The target was a Cupin 2 conserved barrel domain-containing protein from Roseobacteraceae: MALNLIELLTAPDGQPFLDSSDVEFRSSNNDLMGKMARMSEPTSCRHMVFIELPAGFQSTTRVPDCDQIAVVLSGRLRIVATEGAVRSVQAGEVFRLPRAETSSHTLEVVGQETVTIMVVQA

We began with this antibody Fv, numbered sequentially along each chain: VH: QVQLVQSGAEVKKPGASVKVSCKVSGYDLDIYGVHWVRQAPGKGLEWMGGFSHSDDERIYAQKFQGRVTMTEDTSTDTAYMELSSLRSEDTAVYYCATLELFLFFPIGFDPWGQGTLVTVSS VL: QSVVTQPPSVSAAPGQKVTISCSGSSSNVKNNPVSWYQQLPGTAPKLLIYDTNQRPSGIPDRFSGSKSGTSATLGITGLQTGDEADYYCGTRDSRLRVWVFGGGTKLTVL

Predicted complex (target, then binder):
């Protein structure tokens, strides 16, 4: 079972699109974790924040000034990319917004619940 | 509540240096730092530099590169801006200010220090 | 010349409305949050609008912010003589990796 990472990507023609990729898990080199434990390659990060977004929240259009990886902890969020590409992100799902001029997007809360997210600056 | 209190006005001769202090309370100077903005008489606001969360480093405006140093002393909760090789056109009010972030995006400066007048007299 | 431009001045009568533009590019105004600052004579700038269209606590709702493409707009309705001030927009420029301010707009209430 692969963990999916939803990403805002750039096609060869420069157009943004939303897709997902599998996180690659590998066994420990020393097998100290046992056969049941697997881990991805470590990722450096700098800061992390928890954010509550109220029902009706909609951001203005923005491009990330840093790579961001985020986890929806509760509620439902919608990512809207330039040219109308749209992806819903549920609780437990992970998304990445890379630092790129083509990563122009908005974030919207879906439904009537507060959305809680953890955002990591990578 | 964040408060920024700056050192008093200074009069300098051309070629000298000035070091303006900004004592900070209610803000984690260690992690976030402050930014410096100046305003010559009758002129607009001019950003001089500050900590860039995107680049995890202090960035200076190109105009001041090589003449400005911005530092912090966390034991006294005080930020400093030192400008060397002063010229008459460096006569200005110098402000420190804190940059607010949301989702790691810089969304505006609040609060501002009261300003420090530096006069460079010929 | 400023990376982000504003008209040098605007004027209107008390009770009227005025807009102040902040024109930039894709690397700044279009794709980054815009903030607006009021500077009354002899004082430090004061945050008026943050994150493009949000008001800090204590700022009356006759001040508003918006953005379309590479242009942001500060709107002020019900003008009062106390609104006479200089107004600045500011934003990040992601290409230059710096903060930029507009050149400022002097609002005169006649």
């Amino acid at each position: 079972m692969a963990l999916n990472l939803i990403e805002l990507l750039t096609a060869p023609d420069g157009q943004p699109f939303l897709d997902s990729s599998d996180v690659e898990f590998r066994s420990s080199n020393n097998d100290l974790m046992g056969k049941m434990a697997r881990m991805s390659e470590p990722t450096s990060c700098r800061h992390m924040v928890f954010i509550e977004l109220p029902a009706g929240f909609q951001s203005t259009t923005r491009v990330p000034d840093c790579d961001q990886i985020a986890v929806v902890l509760s509620g439902r969020l919608r990512i809207v990319a330039t040219e109308g590409a749209v992806r819903s992100v549920q609780a437990g799902e992970v998304f990445r917004l890379p630092r790129a001029e083509t990563s122009s997007h908005t974030l919207e809360v879906v439904g009537q619940e507060t959305v809680t997210i953890m955002v990591v600056q990578a | 509540q964040v408060q920024l209190v700056q050192s008093g006005a200074e009069v300098k001769k051309p070629g000298a240096s000035v070091k303006v202090s900004c004592k900070v309370s209610g803000y984690d100077l260690d992690i976030y730092g402050v930014h410096w903005v100046r305003q010559a008489p009758g002129k607009g606001l001019e950003w001089m530099g500050g900590f860039s969360h995107s680049d995890d480093e202090r960035i200076y405006a190109q105009k001041f590169q090589g003449r400005v140093t911005m530092t912090e002393d966390t034991s006294t909760d005080t930020a400093y801006m030192e400008l060397s090789s002063l010229r008459s056109e460096d006569t200005a009010v110098y402000y420190c200010a804190t940059l607010e972030l949301f989702l790691f995006f810089p969304i505006g400066f609040d609060p501002w220090g009261q300003g420090t007048l530096v006069t460079v007299s010929s | 010349q400023s990376v982000v431009t504003q008209p040098p001045s605007v004027s209107a009568a008390p009770g009227q409305k005025v807009t102040i533009s902040c024109s930039g590019s894709s690397s700044n105004v279009k794709n980054n949050p815009v903030s607006w600052y009021q500077q009354l004579p002899g004082t430090a700038p004061k945050l008026l609008i943050y994150d493009t269209n949000q008001r800090p606590s204590g700022i009356p709702d006759r001040f508003s912010g918006s953005k379309s493409g590479t242009s942001a707009t500060l709107g002020i309705t019900g003008l009062q003589t106390g609104d006479e001030a200089d107004y600045y927009c500011g934003t990040r420029d992601s290409r230059l990796r710096v903060w930029v301010f507009g050149g400022g707009t002097k609002l005169t209430v006649l």

Every structure and outcome here reflects what a computer model predicted, not what a lab measured.

When we introduced VL N31T/T52L in the first trial, what we saw was looser predicted binding. VL Asn31 had rested against the target's Val63, pairing with its backbone and hydrogen bonding to Ser104, while VL Thr52 had touched target Thr60. The mutant could not be placed reliably, so we could blame neither mutation alone. The starting design remained the running best.

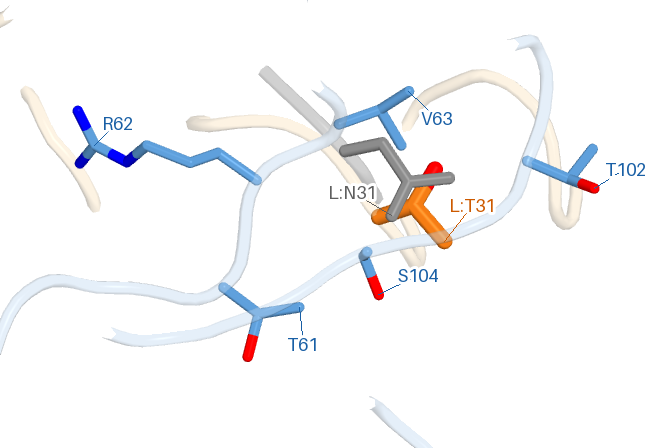
VL N31T is shown near target Val63 and Ser104, with the old side chain gray, the new one orange and target residues blue. Throughout, dashed lines are the polar contacts of just the one model drawn; the text follows the consensus of the predictions, so the two can differ.

The outcome of VH L103F was a predicted gain in binding. Leucine at this CDR-H3 position had met target Ile51 and made a backbone hydrogen bond to Gln68. Phenylalanine kept both and also reached the target's Leu107, Ile117 and Val119, suggesting that the larger ring filled hydrophobic space that leucine had left open. We carried it forward.

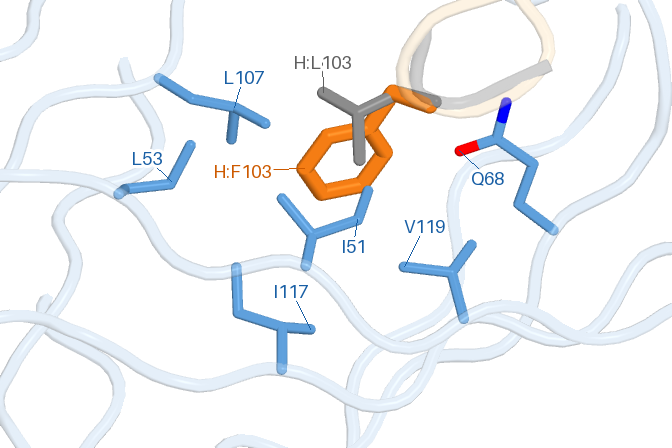
VH L103F is shown among target Ile51, Leu107, Ile117 and Val119.

Modelled binding under VH F105W with VL T52I was impaired. VH Phe105 had lain along target Arg62, Val63 and Pro64, whereas tryptophan met Arg62 and Leu107. VL Ile52 still touched target Thr60 but lacked a hydroxyl to hydrogen bond with it. VH Phe103 also let go of target Gln68 and Ile117, so the bulky indole may have displaced the loop. We kept neither mutation.

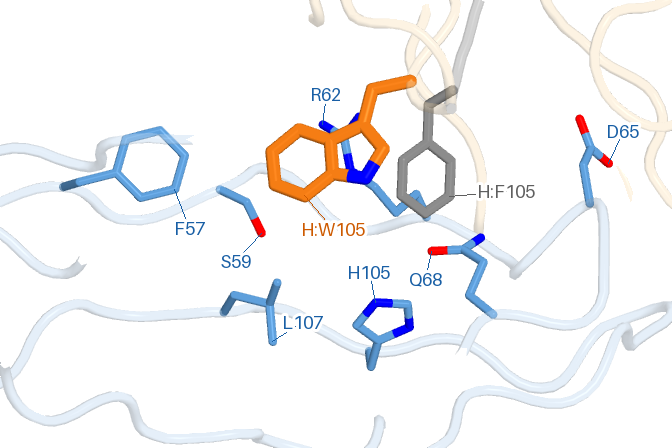
VH F105W is shown beside target Arg62, Gln68 and Leu107.

Owing to VH D55F/F103T, the predicted complex weakened. VH Asp55 had formed a salt bridge with target Arg99, which phenylalanine could only lean against. The small, polar VH Thr103 held on to target Ile51 and Gln68 but fell short of Leu107, Ile117 and Val119. Vacating that hydrophobic patch plausibly contributed, though the trial did not separate the mutations. The running best stood.

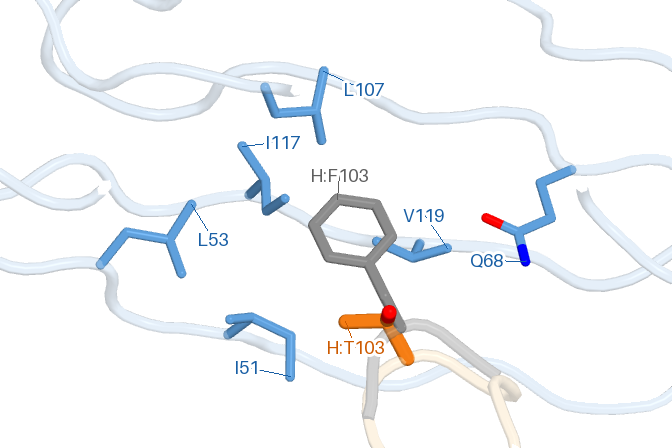
VH F103T is shown with target Ile51, Gln68, Leu107 and Ile117.

When we introduced VH F104V with VL S94N, we saw far looser predicted binding. VH Phe104 had nestled among the target's His47, Met48, Val49, Cys66, Val119 and Gln121, while VL Ser94 had only grazed target Asp65. The lost ring was thus the likelier cause, but no dependable structure emerged to show it. We dropped the pair.

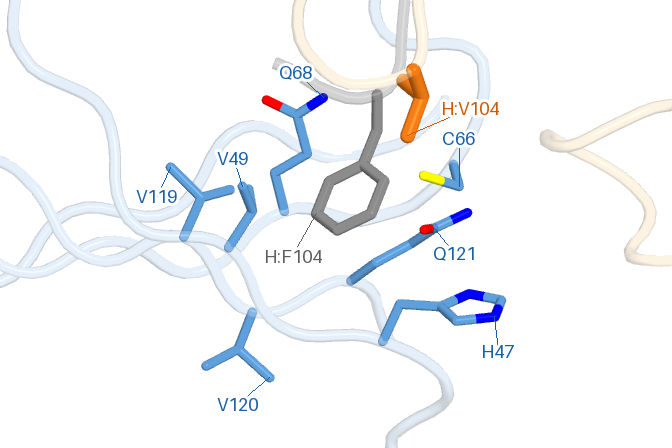
VH F104V is shown among target His47, Val49, Cys66 and Val119.

The outcome of VH F103N/F104R was a large computed loss of binding. VH Asn103 added hydrogen bonds to target Gln68 and Gln121 but gave up Leu107, Ile117 and Val119. VH Arg104 retained target Cys66 and Gln121, lost the rest of the ring's contacts, and brought a positive charge near target Arg46. VH His53 lost its backbone hydrogen bonds too. New polar bonds apparently could not make up for all this, and we kept both phenylalanines.

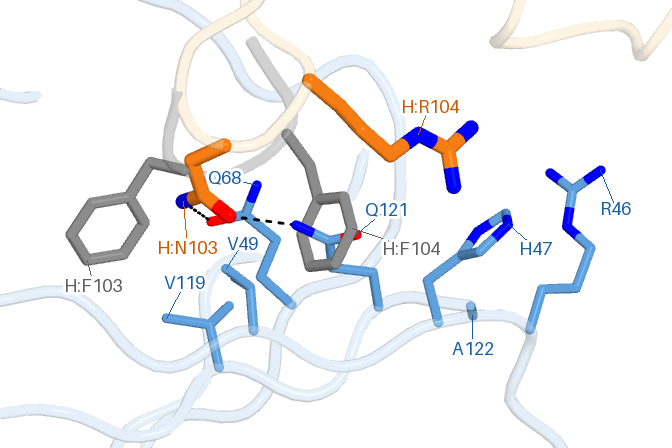
VH F103N/F104R is shown with target Arg46, Val49, Gln68 and Gln121.

Predicted binding under VL N32L/S94I was improved. VL Asn32 had merely brushed target Thr61 and Val63, and leucine settled onto Val63. VL Ile94 turned serine's glancing contact into packing against target Asp65, Arg99 and Glu101, with a backbone hydrogen bond to Arg99. Even charged residues offer carbon atoms to a nonpolar neighbor, and the closer fit seemed to outweigh losses elsewhere, including the VH Asp55 salt bridge. Both mutations joined the running best.

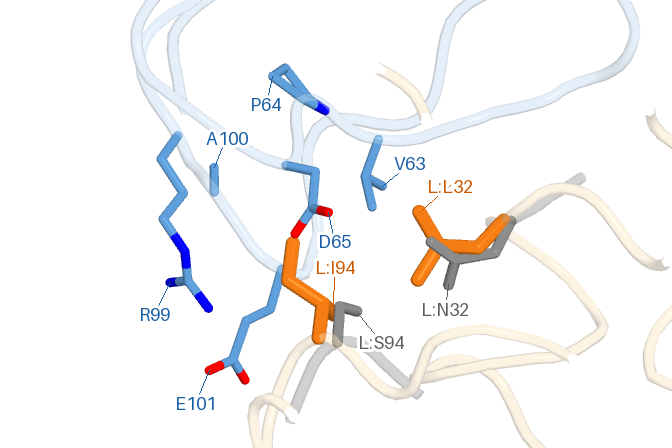
VL N32L/S94I is shown against target Val63, Asp65, Arg99 and Glu101.

Owing to VH F102L, the modelled complex weakened. The ring had spanned target Ile51, Leu53 and Phe57, and leucine no longer reached Leu53. VH Phe103 picked up that contact, while VL Asn31 lost its hydrogen bond to target Ser104. This lone mutation suggested that hydrophobicity was not enough here, and that the ring's size or shape mattered. VH Phe102 stayed.

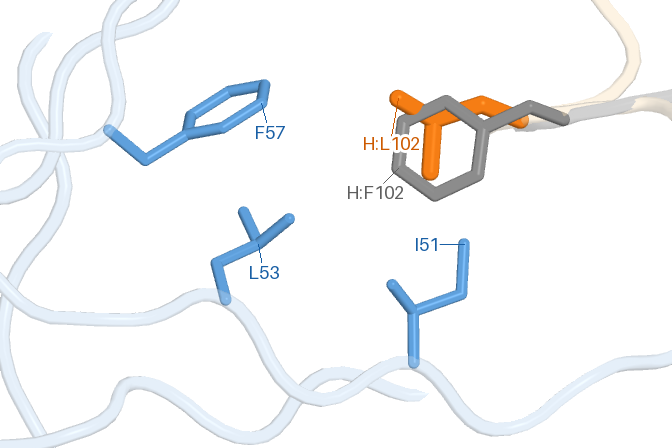
VH F102L is shown beside target Ile51, Leu53 and Phe57.

When we introduced VH D56Q/F102R, predicted binding became much looser. VH Asp56 had rested on target Arg46, and glutamine removed a complementary charge. Arginine, meanwhile, put a charge where VH Phe102 had faced a nonpolar patch. Either could have hurt, but the mutant's placement was too uncertain to tell. Neither went forward.

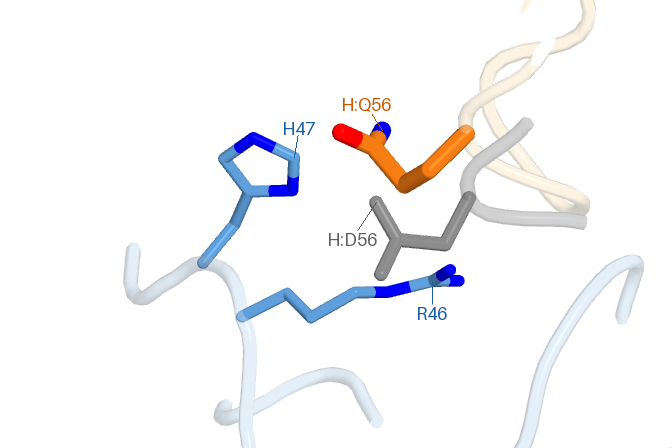
VH D56Q is shown near target Arg46 and His47.

The outcome of VL D51W was a large predicted loss of binding. VL Asp51, in CDR-L2, had formed a salt bridge with target Arg62, and with tryptophan the model found no convincing arrangement. The missing charge, the added bulk or both may have been responsible. We retained the aspartate.

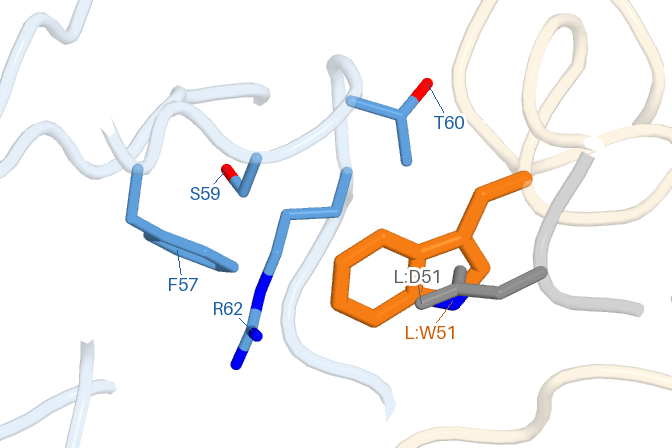
VL D51W is shown with target Phe57, Thr60 and Arg62.

Computed binding under VH F105L with VL K30R was improved. VH Leu105 stayed against target Arg62 and exchanged Val63 and Pro64 for Asp65. VL Arg30, like the lysine before it, only skimmed the target. Elsewhere, VH Asp56 gained a salt bridge to target Arg46, and VH Phe103 lost its backbone bond to target Gln68. The smaller leucine may have let the interface resettle, but these mixed contacts gave no clear explanation. This pair entered the running best.

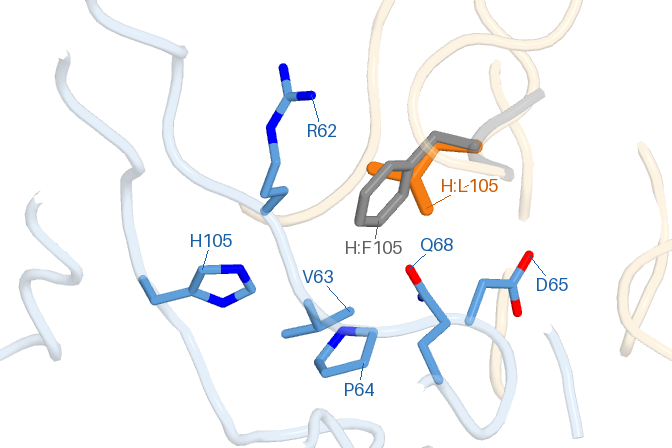
VH F105L is shown along target Arg62, Val63, Pro64 and Asp65.

With VH S54N, the predicted complex stayed about as strong as before. Serine had touched and hydrogen bonded to target Asp65. Asparagine did the same, and added bonds to target Arg46 and Gln121 and contact with Cys66. However, VH His53 lost its own bond to target Gln121, so the changes may have offset each other. We kept serine.

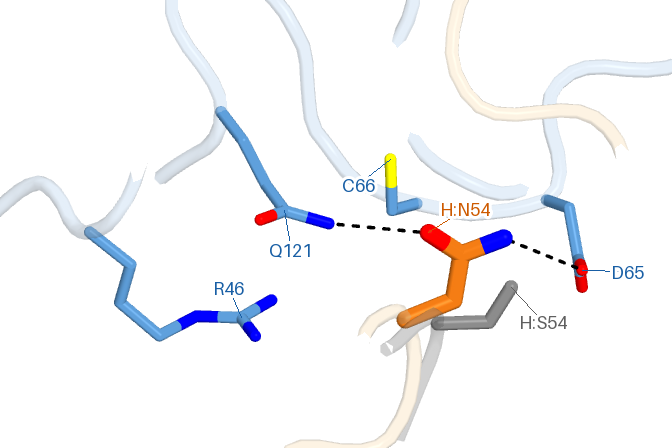
VH S54N is shown among target Arg46, Asp65, Cys66 and Gln121.

When we introduced VH S54N/R58I, what we saw was roughly steady predicted binding. The asparagine repeated its trade with VH His53, and neither arginine nor isoleucine at VH position 58 made lasting contact with the target. The salt bridge from VH Asp56 to target Arg46 disappeared with no evident net cost. The running best was unchanged.

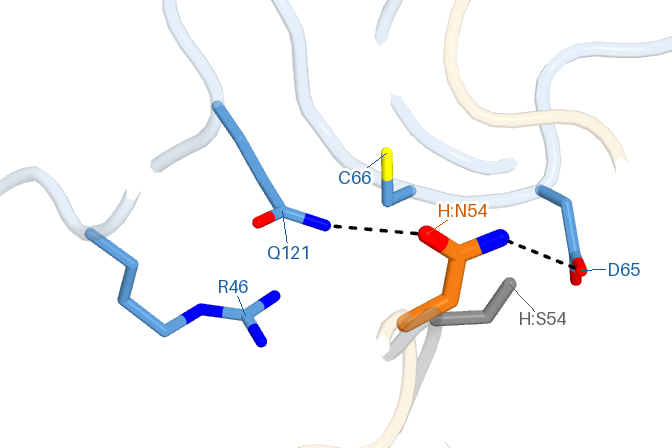
VH S54N is shown in the double mutant, near target Arg46, Asp65 and Gln121.

The outcome of VH F104L with VL R97Y was a large loss of modelled binding. VH Leu104 kept target Val49, Cys66, Gln68 and Gln121 but missed His47, Met48 and Val119. VL Tyr97 replaced a like-charge encounter with packing on target Arg99, although VL Ile94 lost its backbone bond to that residue. The missing ring seemed the likelier cause, in line with the earlier replacements of VH Phe104. We kept neither mutation.

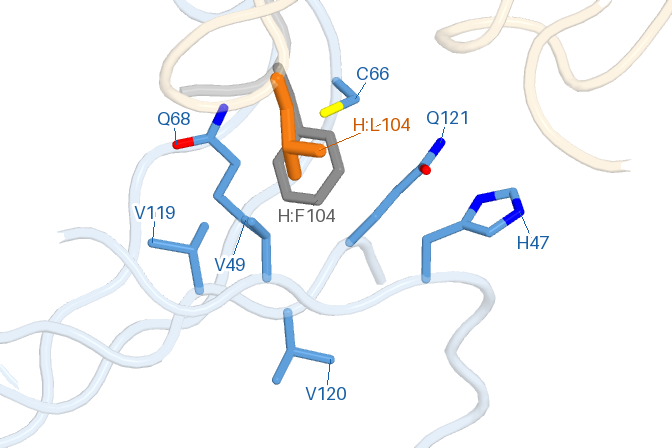
VH F104L is shown among target His47, Val49, Val119 and Gln121.

The best design overall carried VH L103F/F105L and VL K30R/N32L/S94I. It was predicted to bind far better than the start, with a confidently modelled interface.

Its sequence was: VH: QVQLVQSGAEVKKPGASVKVSCKVSGYDLDIYGVHWVRQAPGKGLEWMGGFSHSDDERIYAQKFQGRVTMTEDTSTDTAYMELSSLRSEDTAVYYCATLELFFFLPIGFDPWGQGTLVTVSS VL: QSVVTQPPSVSAAPGQKVTISCSGSSSNVRNLPVSWYQQLPGTAPKLLIYDTNQRPSGIPDRFSGSKSGTSATLGITGLQTGDEADYYCGTRDIRLRVWVFGGGTKLTVL

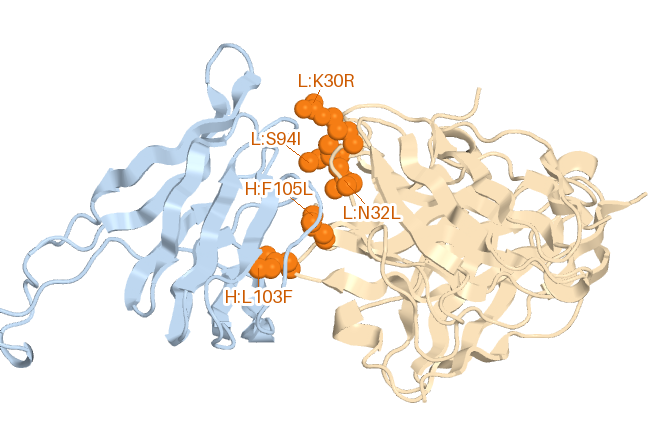
The whole final complex is shown with the target pale blue, the binder pale orange and the side chains that differ from the start as orange spheres.

So what did this target want from a binder? Above all, the predictions favored phenylalanines at VH positions 102, 103 and 104, covering the largely hydrophobic strand surface around target Val49, Ile51, Leu53, Leu107, Ile117 and Val119. Along the target's loops they favored aliphatic side chains at VH 105, VL 32 and VL 94, though each arrived with a second mutation. They also favored keeping VL Asp51 opposite target Arg62 and, less certainly, VL Asn31 against target Val63 and Ser104. VH 54 accepted serine or asparagine.

The predictions argued against smaller, polar or charged replacements for those rings, bearing in mind that VH Phe104 was never changed alone. They also argued against tryptophan at VL 51, and possibly at VH 105.